A tyrosine on one helix of a protein adenylyltransferase, flanked by leucine and phenylalanine, is the landmark of this binding site. The target sequence may represent a single domain of the enzyme, and the binder is a nanobody of 121 residues. Every complex here is a computer model, and every binding outcome is a prediction drawn from it, not a measurement.

Target sequence: MNKESAELNRIKPKIVRILKKYGVKKAGIFGSYARGEQKKRSDIDILAQIPKSVNLYDFIGIKQDLEEALGKKVDLVEYGYIRLELKNRILREEVKII

Starting nanobody: QVQLVETGGGSVQAGDSLTLSCAASERNAILYSMGWYRQVPGKEREPVAALNARYGITNYADSVEGRFTISRDNAKNTMYLRMSSLKPEDTAVYYCAALYVLPPASTEVYWGQGTQVTVSS

This is the structural model for those sequences.
């Protein structure tokens, strides 16, 4: 069995539930979890379209909720803030979840 | 790396005003949002005020709305918290916080070391 697919499928529902609570309507996973190269200590890299109404406190709250639910460090990045030179690579590997 | 340095704390009387400053050093990073938290010993940090850098949207805790004003001087890369009509309940350590997007594609929260504000009756 492909362990990458099982782990990704296990974490996706938790991520989706939390992101929708904050009004996120578009999101994906990138990085090692998307490539199936994650290790036990790997961060979980998440792209999200963050609502304009989300302030600093909301953003910190999203990261905290995600990290608490997943037991891992989460790197949360808005689509509009991907550096241009990395955009094609990151979007190509992205696994859309919302 | 981004470093945040708060200044402007001190001891004042109830009803007085005080302005806190948060100067940021930044290198190859894009500011996303910034704000102020405060903490009373034995309690959790609580939000005070926030500023979205992209849209200029401000938010305030109910307990400070109408009395506190957050602002930013882009030229000096400095954020301010103007506190007026101070109450003893505003006594706390005030922390500035900022959310920066770093290369290649990570978003990180930075905290200042804190500055004490004490409001006497």
């Amino acid at each position: 069995m492909n362990k990458e697919s099982a782990e990704l499928n296990r974490i996706k529902p938790k991520i989706v539930r939390i992101l929708k609570k904050y009004g996120v309507k578009k999101a994906g996973i990138f990085g090692s979890y998307a490539r199936g190269e994650q290790k036990k200590r790997s961060d979980i890299d998440i792209l999200a379209q963050i609502p304009k109404s989300v302030n600093l406190y909301d953003f910190i709250g999203i990261k905290q909720d995600l990290e608490e639910a997943l037991g891992k460090k989460v790197d949360l990045v808005e689509y509009g803030y991907i550096r241009l030179e990395l955009k094609n690579r990151i979007l190509r590997e992205e696994v859309k979840i919302i | 790396q981004v470093q945040l340095v708060e200044t402007g704390g001190g001891s004042v009387q109830a009803g007085d005003s005080l302005t806190l400053s948060c100067a940021a050093s930044e290198r190859n990073a894009i500011l996303y949002s910034m704000g102020w938290y405060r903490q009373v010993p034995g309690k959790e940090r609580e939000p005070v005020a926030a500023l979205n850098a992209r849209y200029g949207i401000t938010n305030y805790a109910d307990s400070v709305e109408g009395r506190f004003t957050i602002s930013r001087d882009n030229a000096k890369n400095t954020m301010y918290l103007r506190m007026s009509s101070l109450k003893p309940e505003d006594t706390a350590v005030y922390y500035c916080a900022a959310l920066y997007v770093l290369p290649p594609a990570s978003t990180e929260v930075y905290w200042g070391q804190g500055t004490q504000v004490t409001v006497s009756s």

Numbering runs sequentially along each chain and follows no antibody scheme. At the start, the landmark, target Y57, packs against binder Y37, P47 and A50 and hydrogen-bonds to the nearby binder backbone. The binder's three loops, CDR1, CDR2 and CDR3, reach the surrounding surface. Each step edits the best design so far and is compared with it.

Problem. Step 1 is Y55Q in CDR2, where the binder's tyrosine packs against target K52. What does glutamine do here?

Solution. The variant is a much poorer predicted binder, and the edit is dropped. The model cannot place it confidently on the target. An aromatic ring offers a broad face to the carbon chain of a lysine, and the narrow, flexible glutamine probably cannot replace that support.

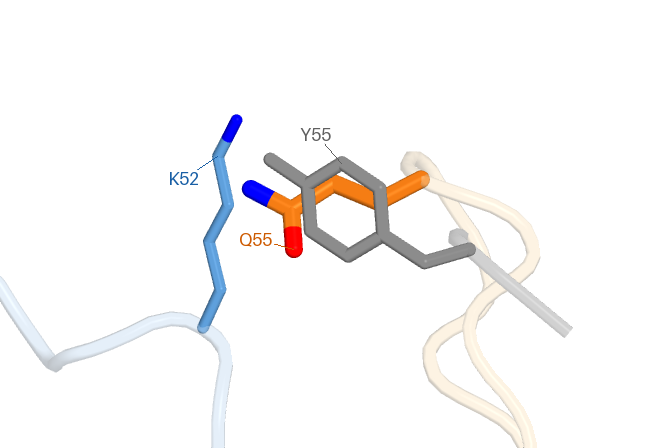
Binder edit Y55Q beside target K52, with the old side chain gray, the new one orange and target residues blue. Throughout, dashed lines are the polar contacts of just the one model drawn; the text follows the consensus of the predictions, so the two can differ.

Problem. Step 2 is G35N, at the end of CDR1. The glycine only grazes target L56. What follows from adding a side chain?

Solution. The predicted effect is strongly negative, so the glycine stays. No reliable binding pose emerges. Position 35 lies near target L56 and Y57, and asparagine may crowd a space that glycine leaves open.

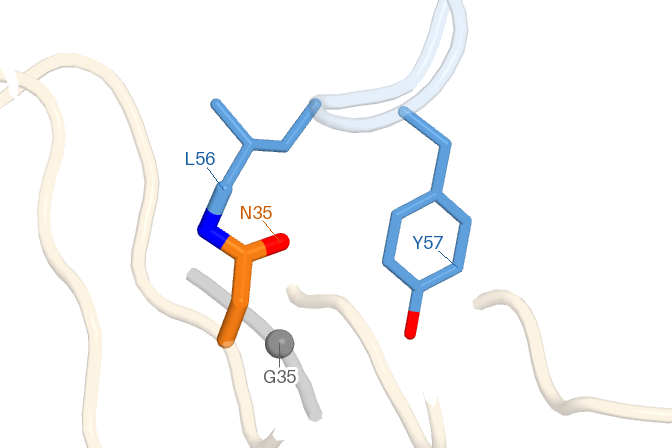
Binder edit G35N with target L56 and Y57.

Problem. Step 3 combines Y32F and S33G in CDR1 with P103L in CDR3. Binder Y32 packs against target F59, E78 and Y81 and hydrogen-bonds to E78. Binder S33 rests on target L56, and binder P103 on target R83. How does the set fare?

Solution. It underperforms in silico and is discarded, with its position on the target uncertain. Phenylalanine lacks the hydroxyl that bonded to target E78, glycine offers L56 no side chain, and losing proline may loosen CDR3. Any of these could be responsible.

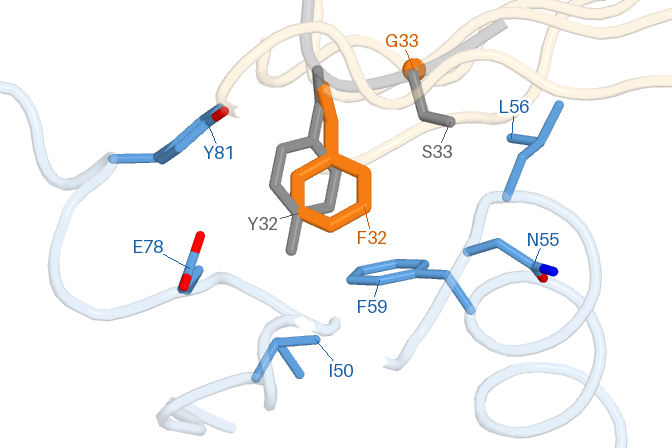
Binder edits Y32F and S33G with target L56, F59, E78 and Y81 among the residues drawn.

Problem. Step 4, Y55D, puts a negative charge in place of the ring that lies against target K52. What is the result?

Solution. The edit is predicted to be harmful and is not kept. The model finds no dependable arrangement of the complex. Aspartate could in principle pair with lysine, but charge apparently does not make up for the lost packing surface.

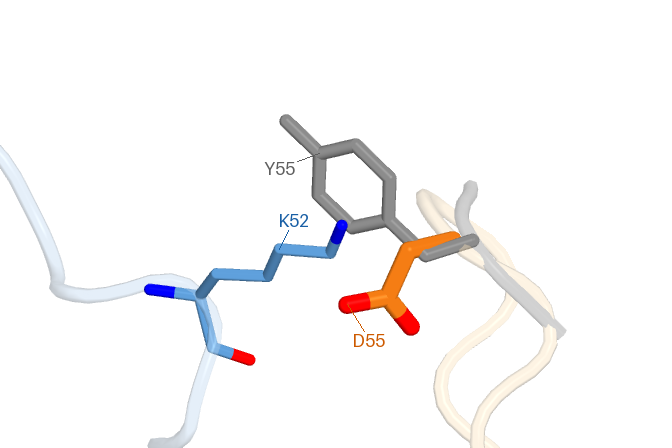
Binder edit Y55D near target K52, with the variant laid onto the earlier design's pose.

Problem. Step 5, Y55A, trims the same tyrosine on target K52 to a methyl group. How does a small nonpolar residue compare?

Solution. By the model, this variant is far less likely to bind, and its pose is again unresolved. Tyrosine stays. An amide, an acid and a methyl group all fall short, which suggests that the large ring is what matters.

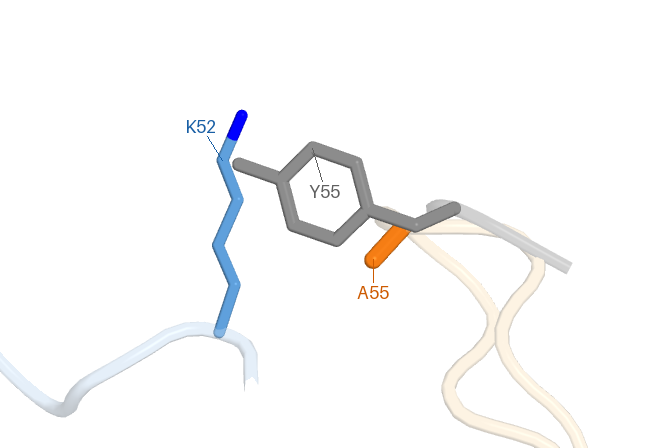
Binder edit Y55A beside target K52.

Problem. Step 6 is G35V, replacing the glycine that brushes target L56 with a branched hydrophobic residue. What happens?

Solution. The design underperforms badly in silico and is set aside, without a trustworthy pose. Valine would seem a natural partner for leucine, yet it fares as poorly as asparagine. Lack of room is a likelier explanation than polarity.

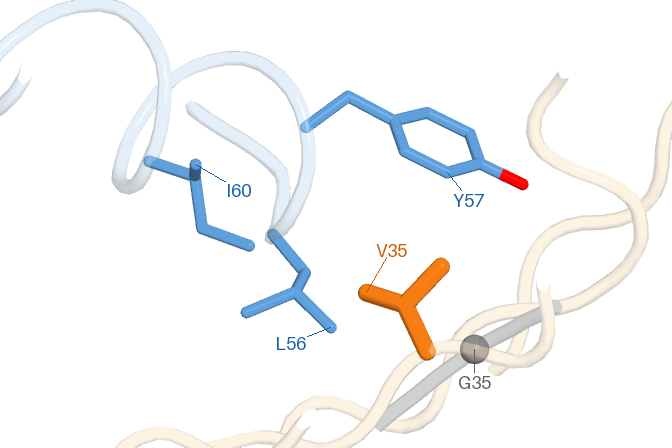
Binder edit G35V with target L56, Y57 and I60.

Problem. Step 7 makes G35S in CDR1, N59G in CDR2 and L102P in CDR3. Binder G35 skims target L56, binder N59 packs and hydrogen-bonds with target N55, and binder L102 lightly contacts target R83. What is the combined effect?

Solution. The predicted effect is strongly negative, and none of the edits is kept. The model does not settle on a complex. Even serine may be too large at position 35, but removing the asparagine or stiffening CDR3 could equally be to blame.

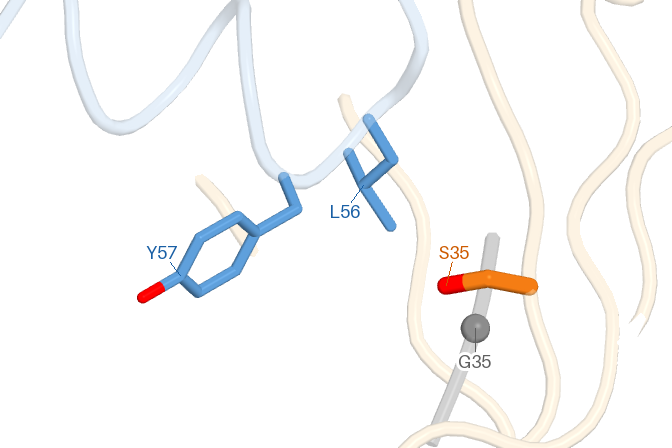
Binder edit G35S with target L56 and Y57.

Problem. Step 8 is Y32R alone. The CDR1 tyrosine packs against target F59, E78 and Y81 and donates a hydrogen bond to E78. How does arginine compare?

Solution. The variant is a better predicted binder and becomes the best design so far. Binder R32 still packs against target F59 and Y81 and now forms a salt bridge with E78. Binder R54 also gains a hydrogen bond to the backbone of target G80. Arginine probably suits this spot because its long chain and flat tip can lie against rings while its charge complements the glutamate.

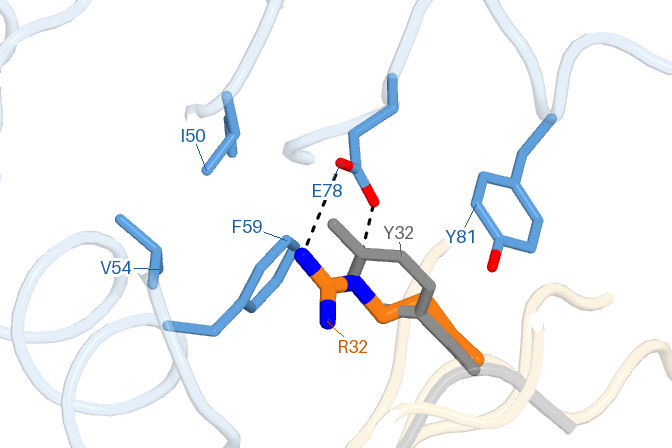
Binder edit Y32R with target I50, V54, F59, E78 and Y81.

Problem. Step 9 changes CDR3 with V101I, A105G and S106R. Binder V101 packs on target Y81 and makes a backbone hydrogen bond to target R83. Binder A105 packs on target F30, while binder S106 grazes target D75 and V77. What does the model make of these edits?

Solution. Together they are predicted to be helpful, and all are carried forward. Binder I101 keeps the packing on target Y81, G105 skims the target strand around V77, and R106 packs against target D75, though close to the like-charged K73.

Elsewhere, binder P104 gains a backbone-to-backbone hydrogen bond with target R83, and binder Y37 and A50 pick up packing on target I60 and L56, respectively. Binder N28 loses its backbone bond to target R83, and binder I30 and R32 leave target Y81. The loop may sit better along the strand, but no single edit can be credited.

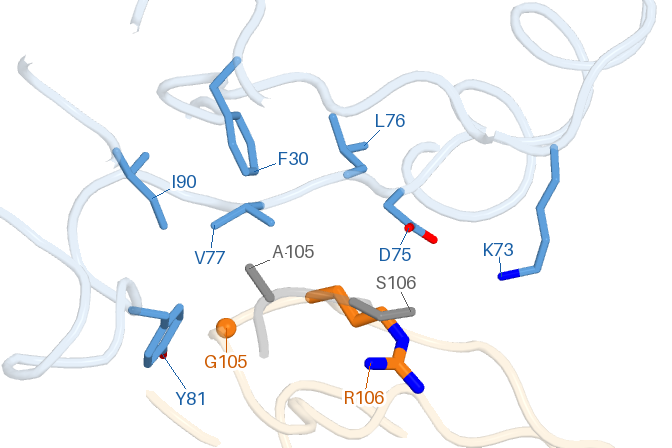
Binder edits A105G and S106R with target F30, K73, D75, V77 and Y81 among the residues drawn.

Problem. Step 10 is S33A, removing the hydroxyl from the CDR1 serine that packs against target L56. What changes?

Solution. The edit is predicted to be harmless but brings no clear gain, so serine stays. Alanine still packs on target L56. Binder I30 and R32 return to target Y81, and binder R54 forms a salt bridge with target E78. However, binder R32, A50 and N59 lose their packing on target F59, L56 and N55, respectively. These shifts may cancel out.

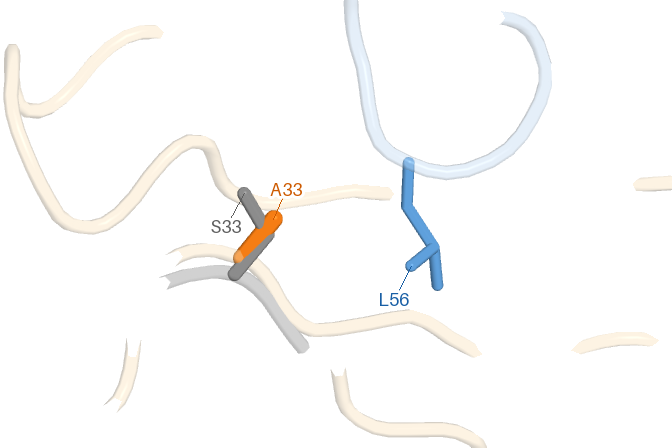
Binder edit S33A beside target L56.

Problem. Step 11 brings together I30R and M34G in CDR1 and L99V in CDR3. Binder I30 now has no steady target contact, binder M34 only brushes target L56, and binder L99 packs against target L56 and F59. How does this design rank?

Solution. It outperforms the best design so far in silico and takes its place. Binder R30 packs on target Y81, G34 remains at the fringe of L56, and V99 keeps only the F59 contact. Binder T107 gains hydrogen bonds with target K63 and the backbone of L76.

Binder Y37 leaves target I60, binder A50 loses its backbone bond to target Y57, and binder N59 stops packing on target N55. Smaller side chains at 34 and 99 may let the binder settle differently, although their effect cannot be separated from that of the new arginine.

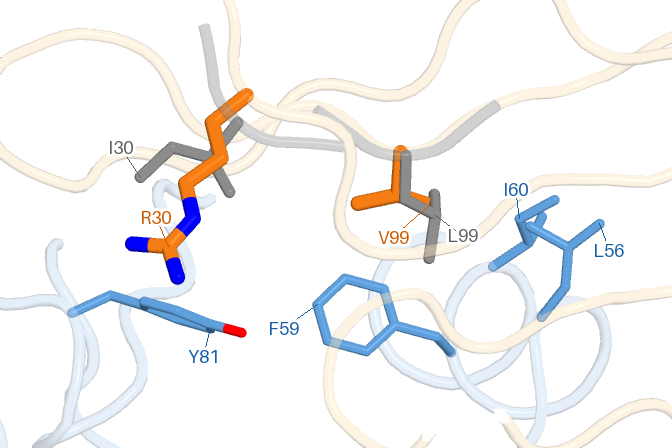
Binder edits L99V and I30R with target L56, F59, I60 and Y81.

Problem. Step 12 is R54M in CDR2, where the arginine packs against target Y81. What does an uncharged chain of similar length do?

Solution. The predicted effect is neutral, and the arginine is retained. Methionine also packs on target Y81, and binder N52 gains a hydrogen bond to the backbone of target V54. In this design, position 54 seems to contribute through packing more than charge.

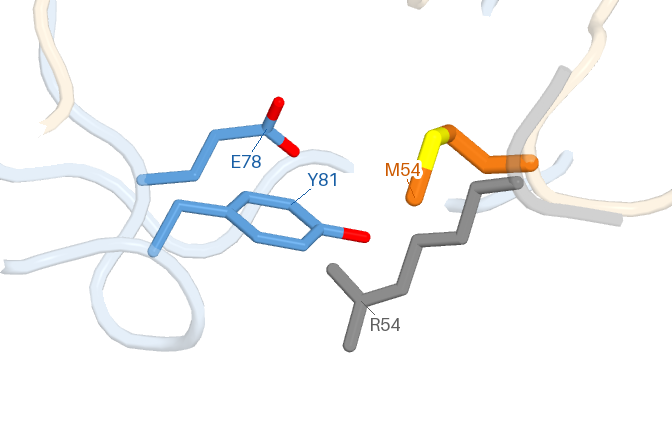
Binder edit R54M with target E78 and Y81.

Problem. Step 13 makes R32Q and G34E in CDR1 and E108Q in CDR3. Binder R32 packs on target F59 and pairs with target E78, and binder G34 grazes target L56. Binder E108 forms a salt bridge with target K73 while sitting near the like-charged D75. What is the net effect?

Solution. The variant is less likely to bind, by the model, and is rejected. Binder Q32 keeps just a hydrogen bond to target E78, Q108 has no steady partner, and E34 hardly reaches target L56. Binder R106 moves away from target K73, and the Y37, A50 and N59 contacts lost in step 11 return, but binder W36 loses its backbone bond to target Y57. The missing salt bridges and the acid at 34 are both plausible causes.

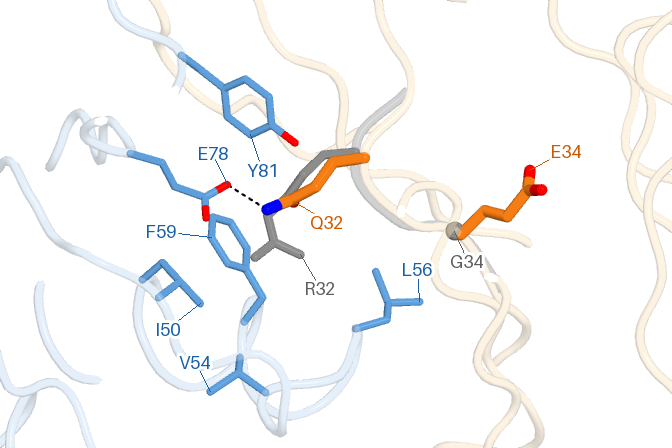
Binder edits R32Q and G34E with target L56, F59, E78 and Y81 among the residues drawn.

Problem. Step 14 repeats S33A, now in the design carrying R30, G34 and V99. The serine still packs against target L56. What happens in this setting?

Solution. This time the predicted effect is positive, and the edit is kept. Alanine packs on target L56, binder N52 hydrogen-bonds to the backbone of target V54, and binder R54 forms a salt bridge with target E78. The losses seen in step 10 are not repeated. A methyl group suits a leucine neighbor, but the benefit appears to depend on the surrounding residues.

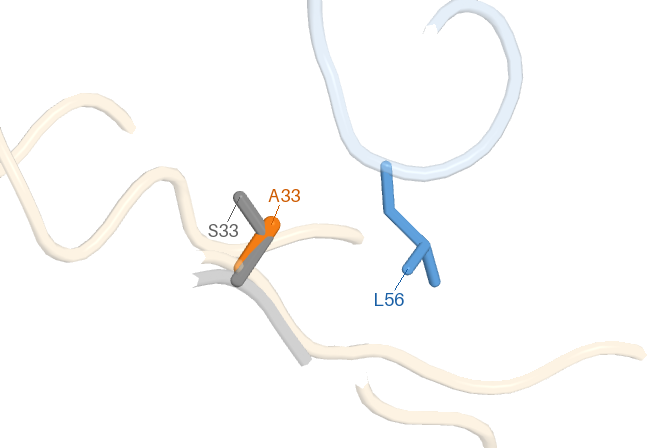
Binder edit S33A next to target L56.

Problem. Step 15 is G34D alone, at the CDR1 glycine on the edge of target L56. How does aspartate fare?

Solution. The result is a far poorer predicted binder, so glycine stays. Aspartate makes only glancing contact with target L56. As in step 13, the Y37, A50 and N59 contacts return while binder W36 loses its backbone bond to target Y57. These shifts hardly explain so large a drop. Position 34 usually faces a nanobody's core, where a charge would be costly, and that would fit both acidic variants.

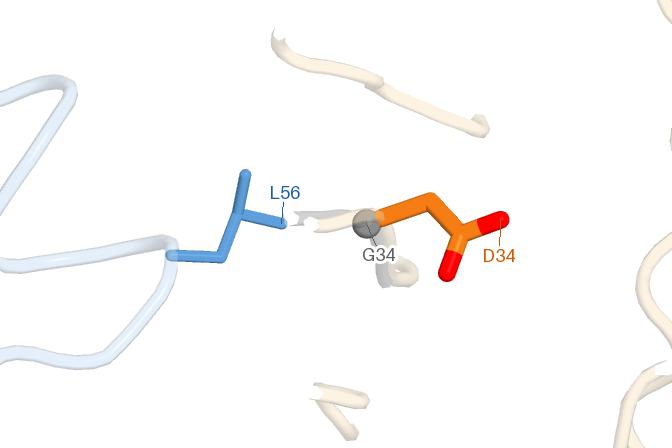
Binder edit G34D beside target L56.

Problem. Step 16 combines Y55E in CDR2 with G105F and V109K in CDR3. Binder Y55 lies on target K52, binder G105 skims target L76, V77, E78 and Y81, and binder V109 packs against target I60 and K63. What is the outcome?

Solution. The set is predicted to be very harmful and is discarded, with no convincing pose. Losing the tyrosine echoes the earlier results at 55. Phenylalanine may also crowd the target strand, and lysine could be repelled by target K63, so the blame cannot be assigned.

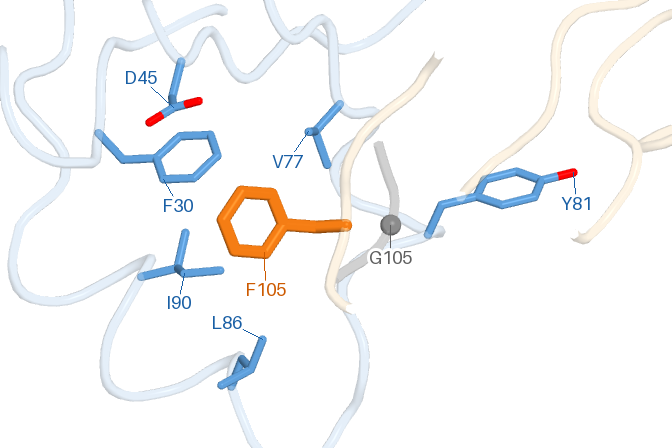
Binder edit G105F with target F30, V77, Y81, L86 and I90 among the residues drawn.

Problem. Step 17 is I101V, restoring the original CDR3 residue where isoleucine packs against target Y81. What difference does one carbon make?

Solution. The two designs perform about equally in silico, and isoleucine stays. Valine packs on target Y81 too. This suggests that the gain in step 9 owes more to A105G, S106R or both.

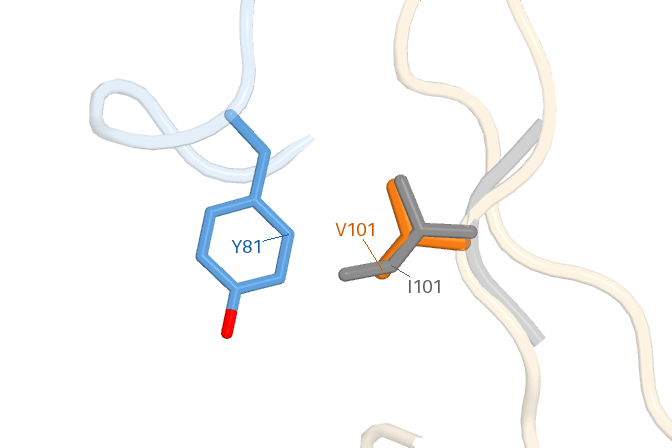
Binder edit I101V beside target Y81.

The best design overall comes from step 14 and carries I30R, Y32R, S33A, M34G, L99V, V101I, A105G and S106R. It is a far better predicted binder than the starting nanobody, and its interface is modelled with confidence.

Final nanobody: QVQLVETGGGSVQAGDSLTLSCAASERNARLRAGGWYRQVPGKEREPVAALNARYGITNYADSVEGRFTISRDNAKNTMYLRMSSLKPEDTAVYYCAAVYILPPGRTEVYWGQGTQVTVSS

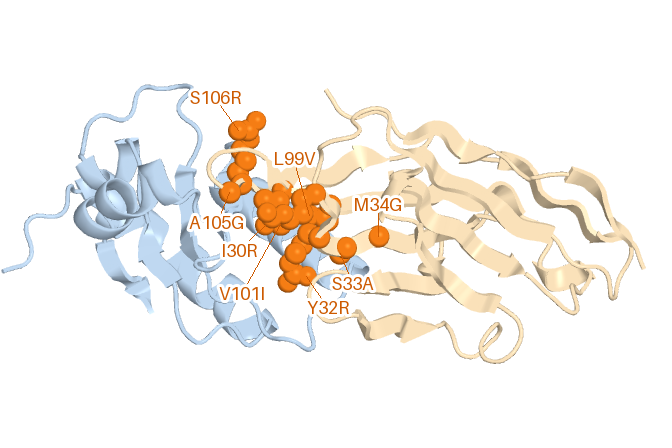
The whole final complex, with the target pale blue, the binder pale orange and side chains that differ from the start as orange spheres.

The predictions favor a binder that cradles target Y57 with Y37, P47, A50 and the nearby backbone, keeps glycine at 35, and lays a tyrosine at 55 against target K52. They favor arginine at 32, where it packs on target F59 and Y81 and pairs with E78, and alanine at 33 against target L56, given suitable neighbors. Target Y81 accepts valine or isoleucine at binder position 101 and arginine or methionine at 54.

In the favored CDR3, P104 and T107 hydrogen-bond to the target backbone at R83 and L76, E108 pairs with target K73, and V99 and V109 cover target F59 and I60, though none of these is tested alone. The predictions argue against losing the ring at 55, adding a side chain at 35 or placing an acid at 34 and, less certainly, against bulk at 105, a positive charge at 109 or giving up the salt bridges at 32 and 108.